The target was a Zn-ribbon motif protein, with this sequence: MKWKEMAKPNKKGPIKTIMIFCAKCRAPLYKYRKGGKGALVKCFVERIVEDHTNKQCECPNCQSTFARETLIRGTPAYKMIGGKVMAK

The starting binder was a nanobody, numbered here sequentially along its chain: EVQLVESGGGLVQPGGSLTLSCAASGSIADADYTAWYRQAPGKKRELVAGIQMDGSKNYMDSVKGRFTISRDNAKNSVYLQMNSLRAEDTAVYYCAATYNYGSGLELYWGQGTLVTVSS

Predicted starting complex, target first:
Amino acid sequence: MKWKEMAKPNKKGPIKTIMIFCAKCRAPLYKYRKGGKGALVKCFVERIVEDHTNKQCECPNCQSTFARETLIRGTPAYKMIGGKVMAK
Amino acid sequence: EVQLVESGGGLVQPGGSLTLSCAASGSIADADYTAWYRQAPGKKRELVAGIQMDGSKNYMDSVKGRFTISRDNAKNSVYLQMNSLRAEDTAVYYCAATYNYGSGLELYWGQGTLVTVSS
């Protein structure tokens, strides 16, 4: 375990699972495995455990756009729009 | 911890009707958002209908005019009236509720109730 982490200094994996909600209507959007302790500025698509949206980057209840598609070092991600989501 | 218990699922023919019920162990009047979701085999779970604390309702396009969500605070329950049922409505239906506590938002799910629409 510890040897593996030291021998492969890759990006730290997810440290906790959080829920992401629409700030406008409080509908759940994602169950997400967040890495690190910083603010939620992006979601890697591969770390989304549950996707409660119908259309990408839109709240399924109120259709508020809460994120934009992007790539981070070639990895698909959603860049979160400030003020459009709440995380717990 | 809030517990949500769905009931009313079953086998029904196309064109038929069912009423789903969701009983909450906590006050449903205090939920910021309550909704019905469904999941068919091999598909992702999708929002069917939602109702906000202020009574505003929303529906997915394919169920508009056929399904009605309602909330009865006195009975501590949320309902989904499903009319003109179609084979594509076959799924496990889940009740969900979002509560806003001082510590933040908490989401609760029921265990689900199966609806089968078949000849």

Every structure and binding outcome described here came from computational prediction, and none was measured.

The first step made two substitutions in the binder, Asn58His in CDR2 and Leu105His in CDR3, and it scored far below the starting design. Asn58 had hydrogen-bonded to the backbone of the target's Asn61, while Leu105 had rested against the target's Phe21, Arg26 and Met86. The variant could not be placed reliably. A polar histidine probably suited that largely greasy patch less than leucine did, though either change could have been responsible. The starting design remained the current lead.

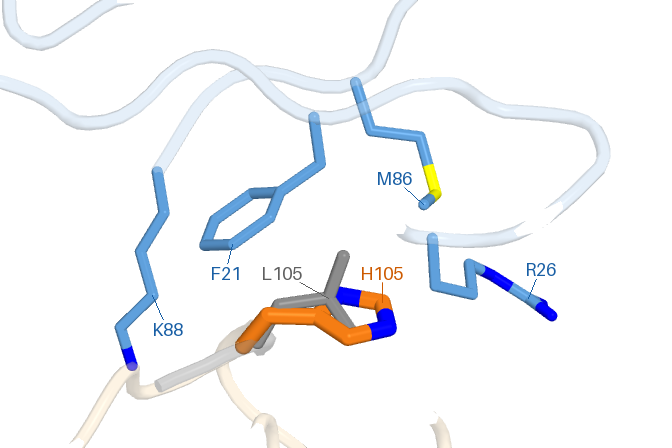
Leu105His is shown with the old side chain in gray, the new one in orange, and the target's Phe21, Arg26, Met86 and Lys88 in blue. Only one of the repeated predictions is pictured each time, with dashes for its possible hydrogen bonds; the text goes by what most predictions agree on, which may be fewer bonds.

Next came Asp32Trp in CDR1 with Glu106Trp in CDR3, a pair predicted to diminish binding sharply. Each acid had formed a salt bridge, Asp32 with the target's Arg26 and Glu106 with its Lys88. Trading both charges for bulky rings may explain why no dependable complex emerged.

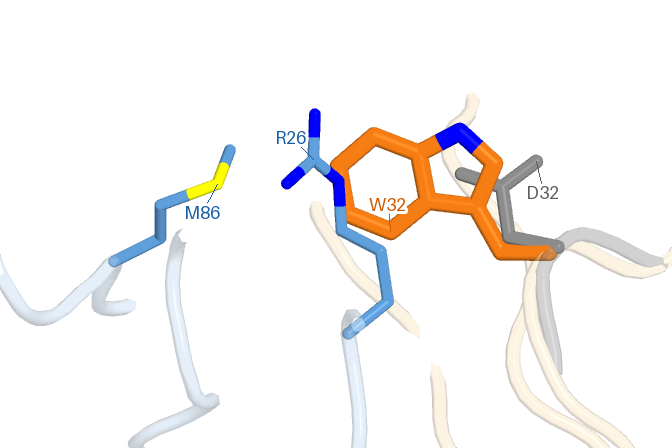
Asp32Trp is overlaid on the earlier design's pose, near the target's Arg26 and Met86.

Thr98Phe, alone in CDR3, scored far below the current lead. The small threonine had touched the target's Phe21 and hydrogen-bonded to the backbone of its Arg26. The variant's placement was uncertain, but the likely difficulty was a lack of room for an aromatic ring.

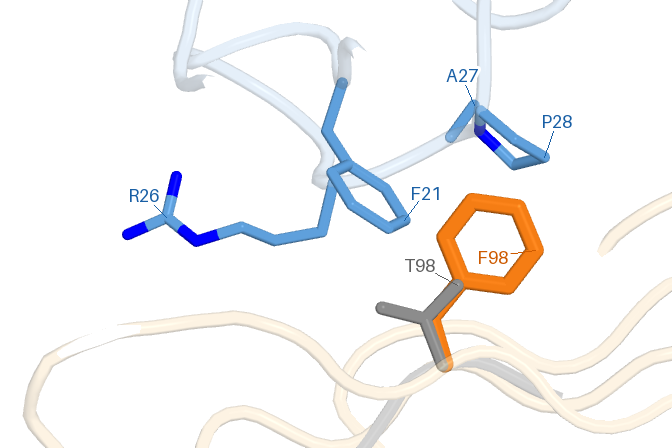
Thr98Phe is laid onto the earlier pose, among the target's Phe21, Arg26, Ala27 and Pro28.

The following step combined Thr98Ser with Leu105Ile, and predicted binding diminished greatly. Both original residues had leaned on the target's Phe21, and without them the model found no convincing fit. Serine keeps threonine's hydroxyl but drops its methyl, and isoleucine branches closer to the backbone than leucine, so either might have loosened the packing around that ring.

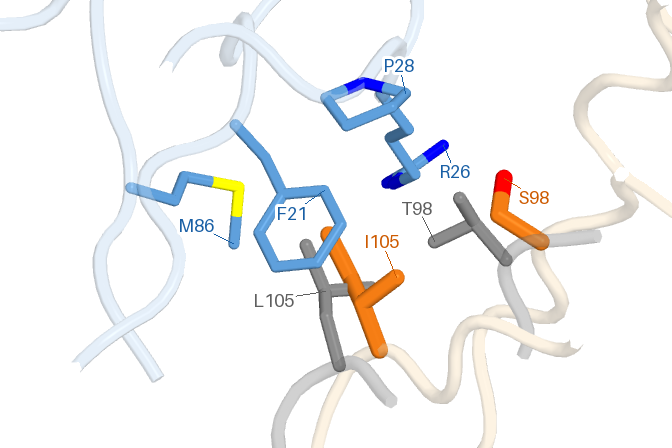
Leu105Ile and Thr98Ser appear with the target's Phe21, Arg26, Pro28 and Met86.

With Ser103Asn and Leu107Gln, both in CDR3, the binder scored far below the current lead. Ser103 had only grazed the target's Lys88, whereas Leu107 had covered its Met19, Phe21 and Pro28. A polar amide on that hydrophobic surface was the more plausible cause, though there was no trustworthy structure to check.

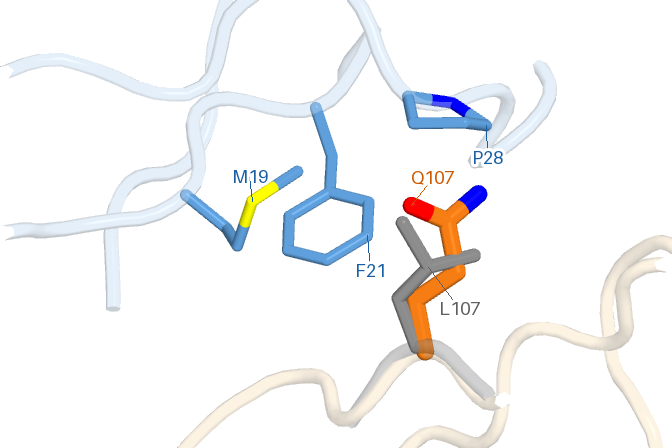
Leu107Gln is superimposed on the earlier pose, beside the target's Met19, Phe21 and Pro28.

Then Thr98Ile was tried by itself, and it was predicted to diminish binding severely. Isoleucine branches as threonine does, but lacks the hydroxyl and reaches one carbon further. The complex became uncertain, perhaps because even that extra length crowded the space beside the target's Phe21.

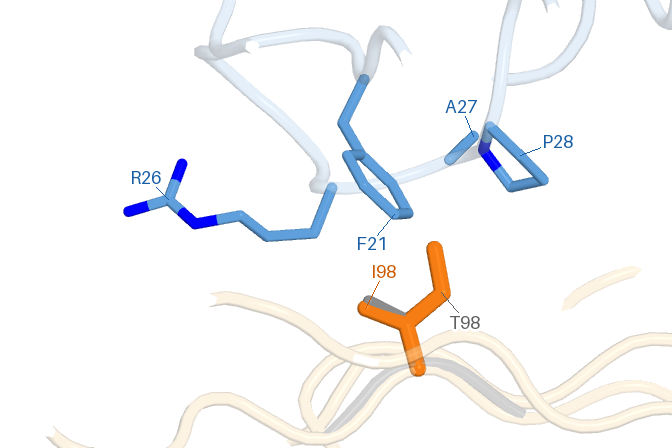
Thr98Ile is set on the earlier pose, with the target's Phe21, Arg26, Ala27 and Pro28.

Pairing Thr98Trp with Leu105Glu gave a variant that scored far below the current lead. It put the largest side chain where threonine had met the target's Phe21, and a charge where leucine had met its Phe21, Arg26 and Met86. No clear binding mode resulted, and crowding or lost hydrophobic contact presumably outweighed any attraction to that arginine.

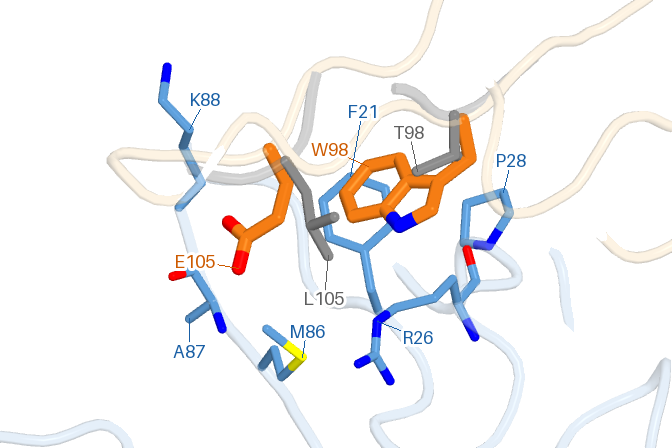
Thr98Trp and Leu105Glu are overlaid on the earlier pose, near target residues including Phe21, Arg26, Met86 and Lys88.

Leu105Ile together with Glu106Gln was predicted to diminish binding greatly. One substitution reshaped the side chain facing the target's Phe21 and Met86, and the other neutralized the partner of its Lys88. The binder could not be positioned with confidence. Since Leu105Ile again came with a companion, its own cost remained unknown.

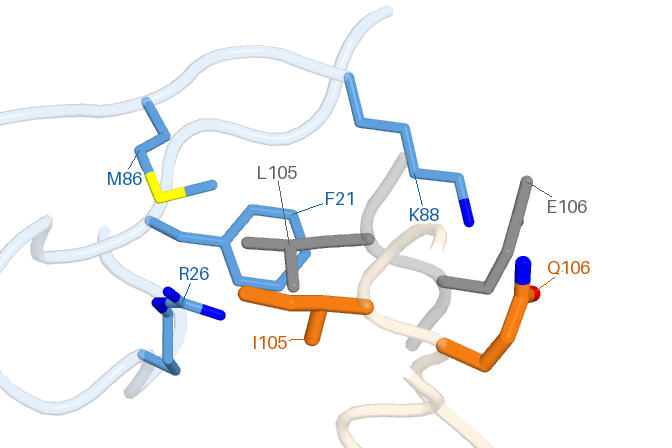
Leu105Ile and Glu106Gln are drawn with the target's Phe21, Arg26, Met86 and Lys88.

The next step joined Tyr33Trp in CDR1 to Lys57Ala in CDR2, and it scored far above the current lead. Like the tyrosine, tryptophan lay against the target's loop residues Arg26, Ala27, Pro28 and Asn61, and hydrogen-bonded to that asparagine. Position 57 had no lasting contact before or after, and the binder's Leu107 lost touch with the target's Met19. The contacts therefore did not explain the gain, and neither substitution could take the credit alone. Both were carried forward.

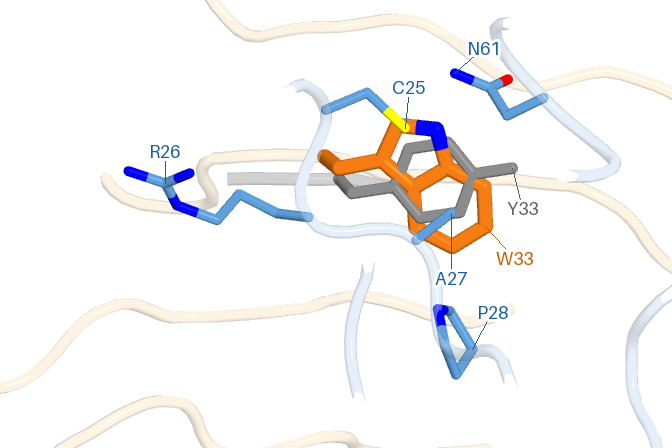
Tyr33Trp is shown with the target's Cys25, Arg26, Ala27, Pro28 and Asn61.

On that background, Ser103Thr with Glu106Asp scored below the current lead and was set aside. Position 103 lost its faint contact with the target's Lys88, while Asp106 kept the salt bridge and also packed against that lysine. The shorter acid may have constrained the loop, but the contacts offered no clear cause.

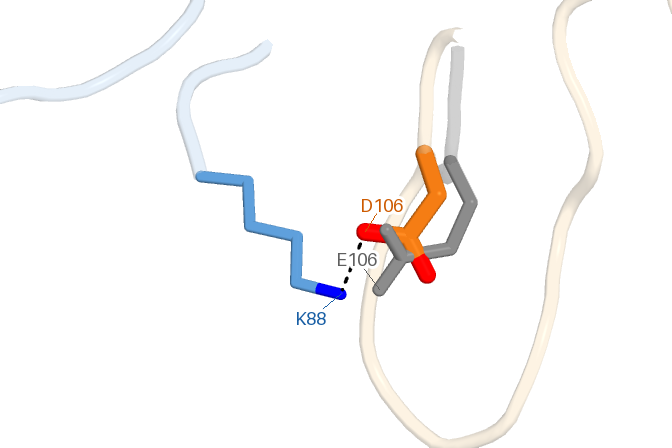
Glu106Asp appears beside the target's Lys88.

Thr98Val, made alone, was predicted to boost binding. Valine kept the contact with the target's Phe21 and gave up the hydrogen bond to the backbone of its Arg26. It is nearly threonine's shape, with a methyl in place of the hydroxyl. Taken with the isoleucine and phenylalanine results, this suggested a snug site that welcomed hydrophobic character but no added length. Val98 became part of the current lead.

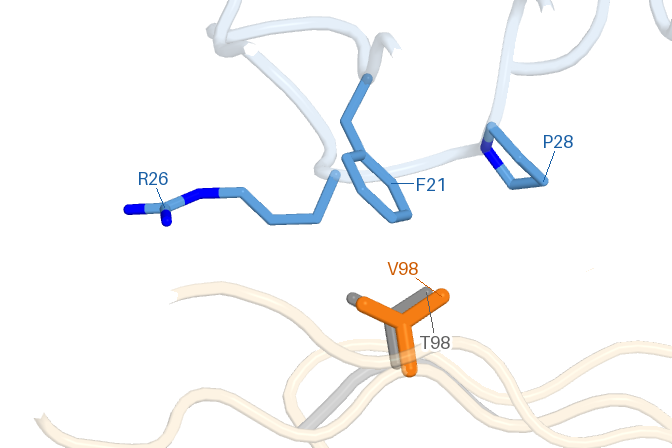
Thr98Val is drawn with the target's Phe21, Arg26 and Pro28.

Trp33Phe then came with Met53Arg in CDR2, and the pair scored above the current lead. Just before this step, Trp33 had touched the target's Ala27, Pro28 and Asn61, but no longer its Arg26. Phenylalanine reached all of them, although it lost the hydrogen bond to Asn61. Arg53, like the methionine, made no consistent contact. The ring's fit seemed to matter more than its hydrogen bond, though Arg53 might have contributed indirectly. Both substitutions were kept.

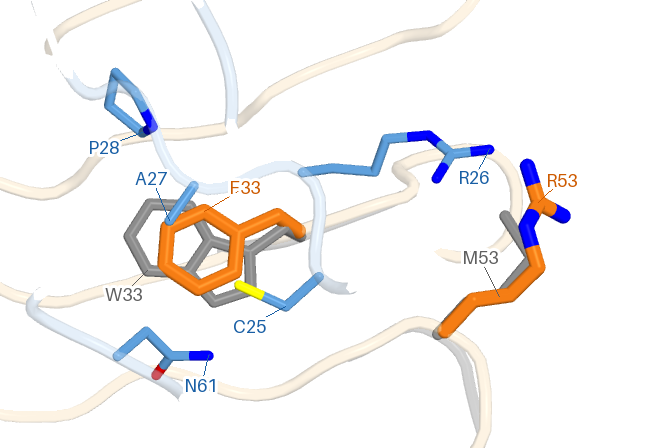
Trp33Phe and Met53Arg appear with the target's Cys25, Arg26, Ala27, Pro28 and Asn61.

When Gly50Leu in CDR2 was combined with Asn100Gly in CDR3, predicted binding diminished steeply. Gly50 had just brushed the target's Asn61, and Asn100 had no regular partner on the target. The variant gave no reliable complex. Leucine may have lacked room where there had been no side chain, or the new glycine may have made CDR3 too flexible.

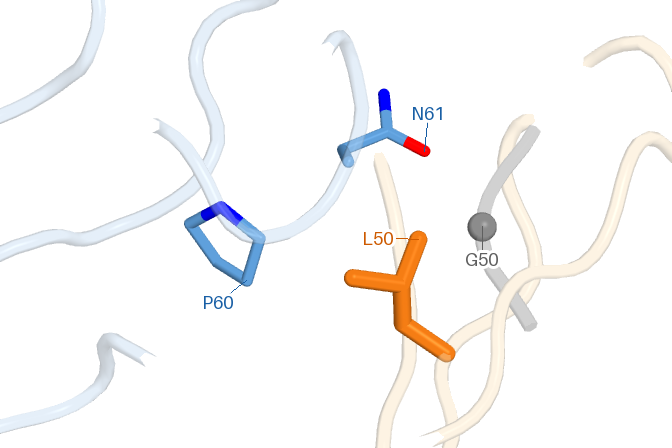
Gly50Leu is shown near the target's Pro60 and Asn61.

The single substitution Val98Glu scored far below the current lead. Valine had offered the target's Phe21 a compact, nonpolar surface, whereas glutamate is longer and costly to bury because of its charge. Either property could account for the model's failure to settle on a bound arrangement.

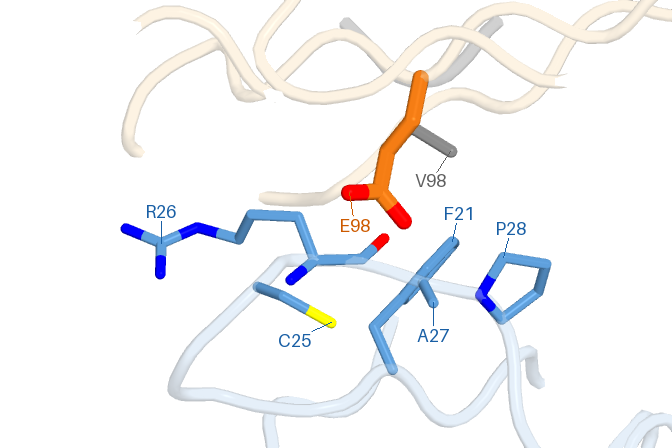
Val98Glu is laid onto the earlier pose, among the target's Phe21, Cys25, Arg26, Ala27 and Pro28.

Another step paired Phe33Lys with Asn58Tyr and was predicted to diminish binding heavily. Phe33 had spanned the target's Arg26, Ala27, Pro28 and Asn61, and Asn58 had also touched that asparagine. Lysine removed the ring and may have been repelled by the target's arginine, while tyrosine added bulk. With the placement in doubt and two changes at once, these effects could not be separated.

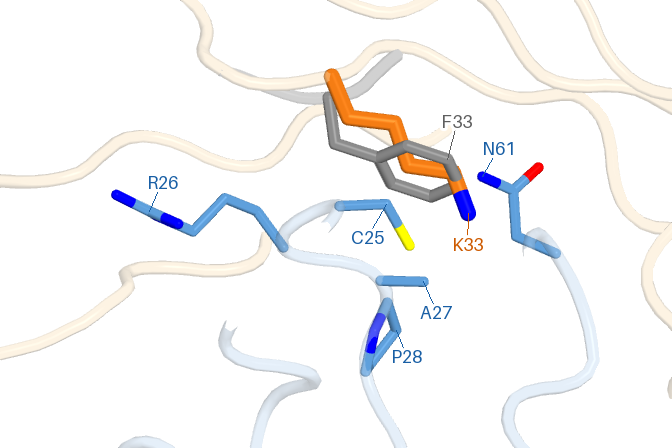
Phe33Lys is superimposed on the earlier pose, with the target's Cys25, Arg26, Ala27, Pro28 and Asn61.

A variant carrying Asp32Leu and Leu107Ile scored below the current lead. Leu32 still touched the target's Arg26 but could not form the salt bridge, and the binder's Leu105 lost its contact with that arginine. Ile107 met the target's Phe21 and Pro28 as leucine had. A looser hold on Arg26 was thus the likelier explanation, and neither substitution was kept.

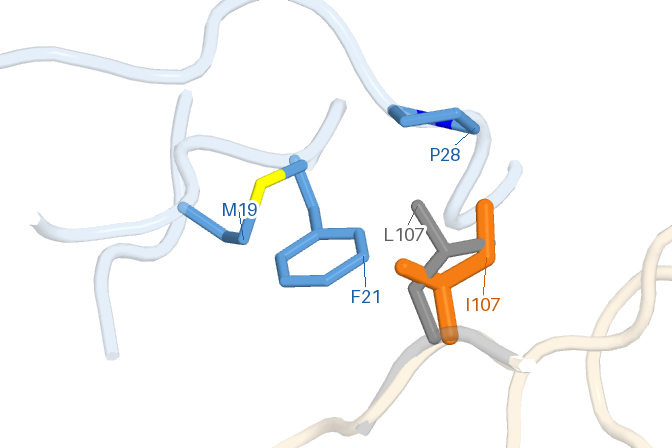
Leu107Ile is drawn beside the target's Met19, Phe21 and Pro28.

The best design overall carried Tyr33Phe, Met53Arg, Lys57Ala and Thr98Val. It scored far above the start, and its interface was predicted with confidence.

Its sequence was: EVQLVESGGGLVQPGGSLTLSCAASGSIADADFTAWYRQAPGKKRELVAGIQRDGSANYMDSVKGRFTISRDNAKNSVYLQMNSLRAEDTAVYYCAAVYNYGSGLELYWGQGTLVTVSS

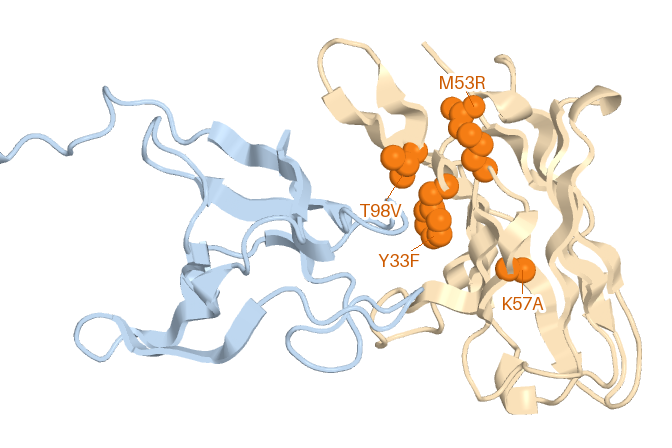
The whole final complex is shown with the target in pale blue, the binder in pale orange, and the side chains that differ from the start as orange spheres.

So what did this target want from a binder? The predictions favored closely fitted hydrophobic side chains around the target's strand residue Phe21: a compact valine at binder position 98, with leucines at 105 and 107. They favored an aromatic ring at 33, lying across the target's Arg26, Ala27, Pro28 and Asn61. Hydrogen bonds from 33 and 98 appeared dispensable. They also favored keeping the binder's Asp32 and Glu106 opposite the target's Arg26 and Lys88, although those acids, like the leucines, were changed only in paired substitutions.

Around this core, the binder's Asn58 and Leu47 met the target's Asn61, Gln52 touched its Cys25, Trp109 lay against its His52, and Lys44 formed a salt bridge with its Asp51. Of those binder residues, only Asn58 was varied.

The clearest thing to avoid was a longer or charged side chain at 98. Less directly, the predictions argued against polar replacements at 105 and 107, lysine at 33, added bulk at 50 or 58, and the loss of the acid at either 32 or 106.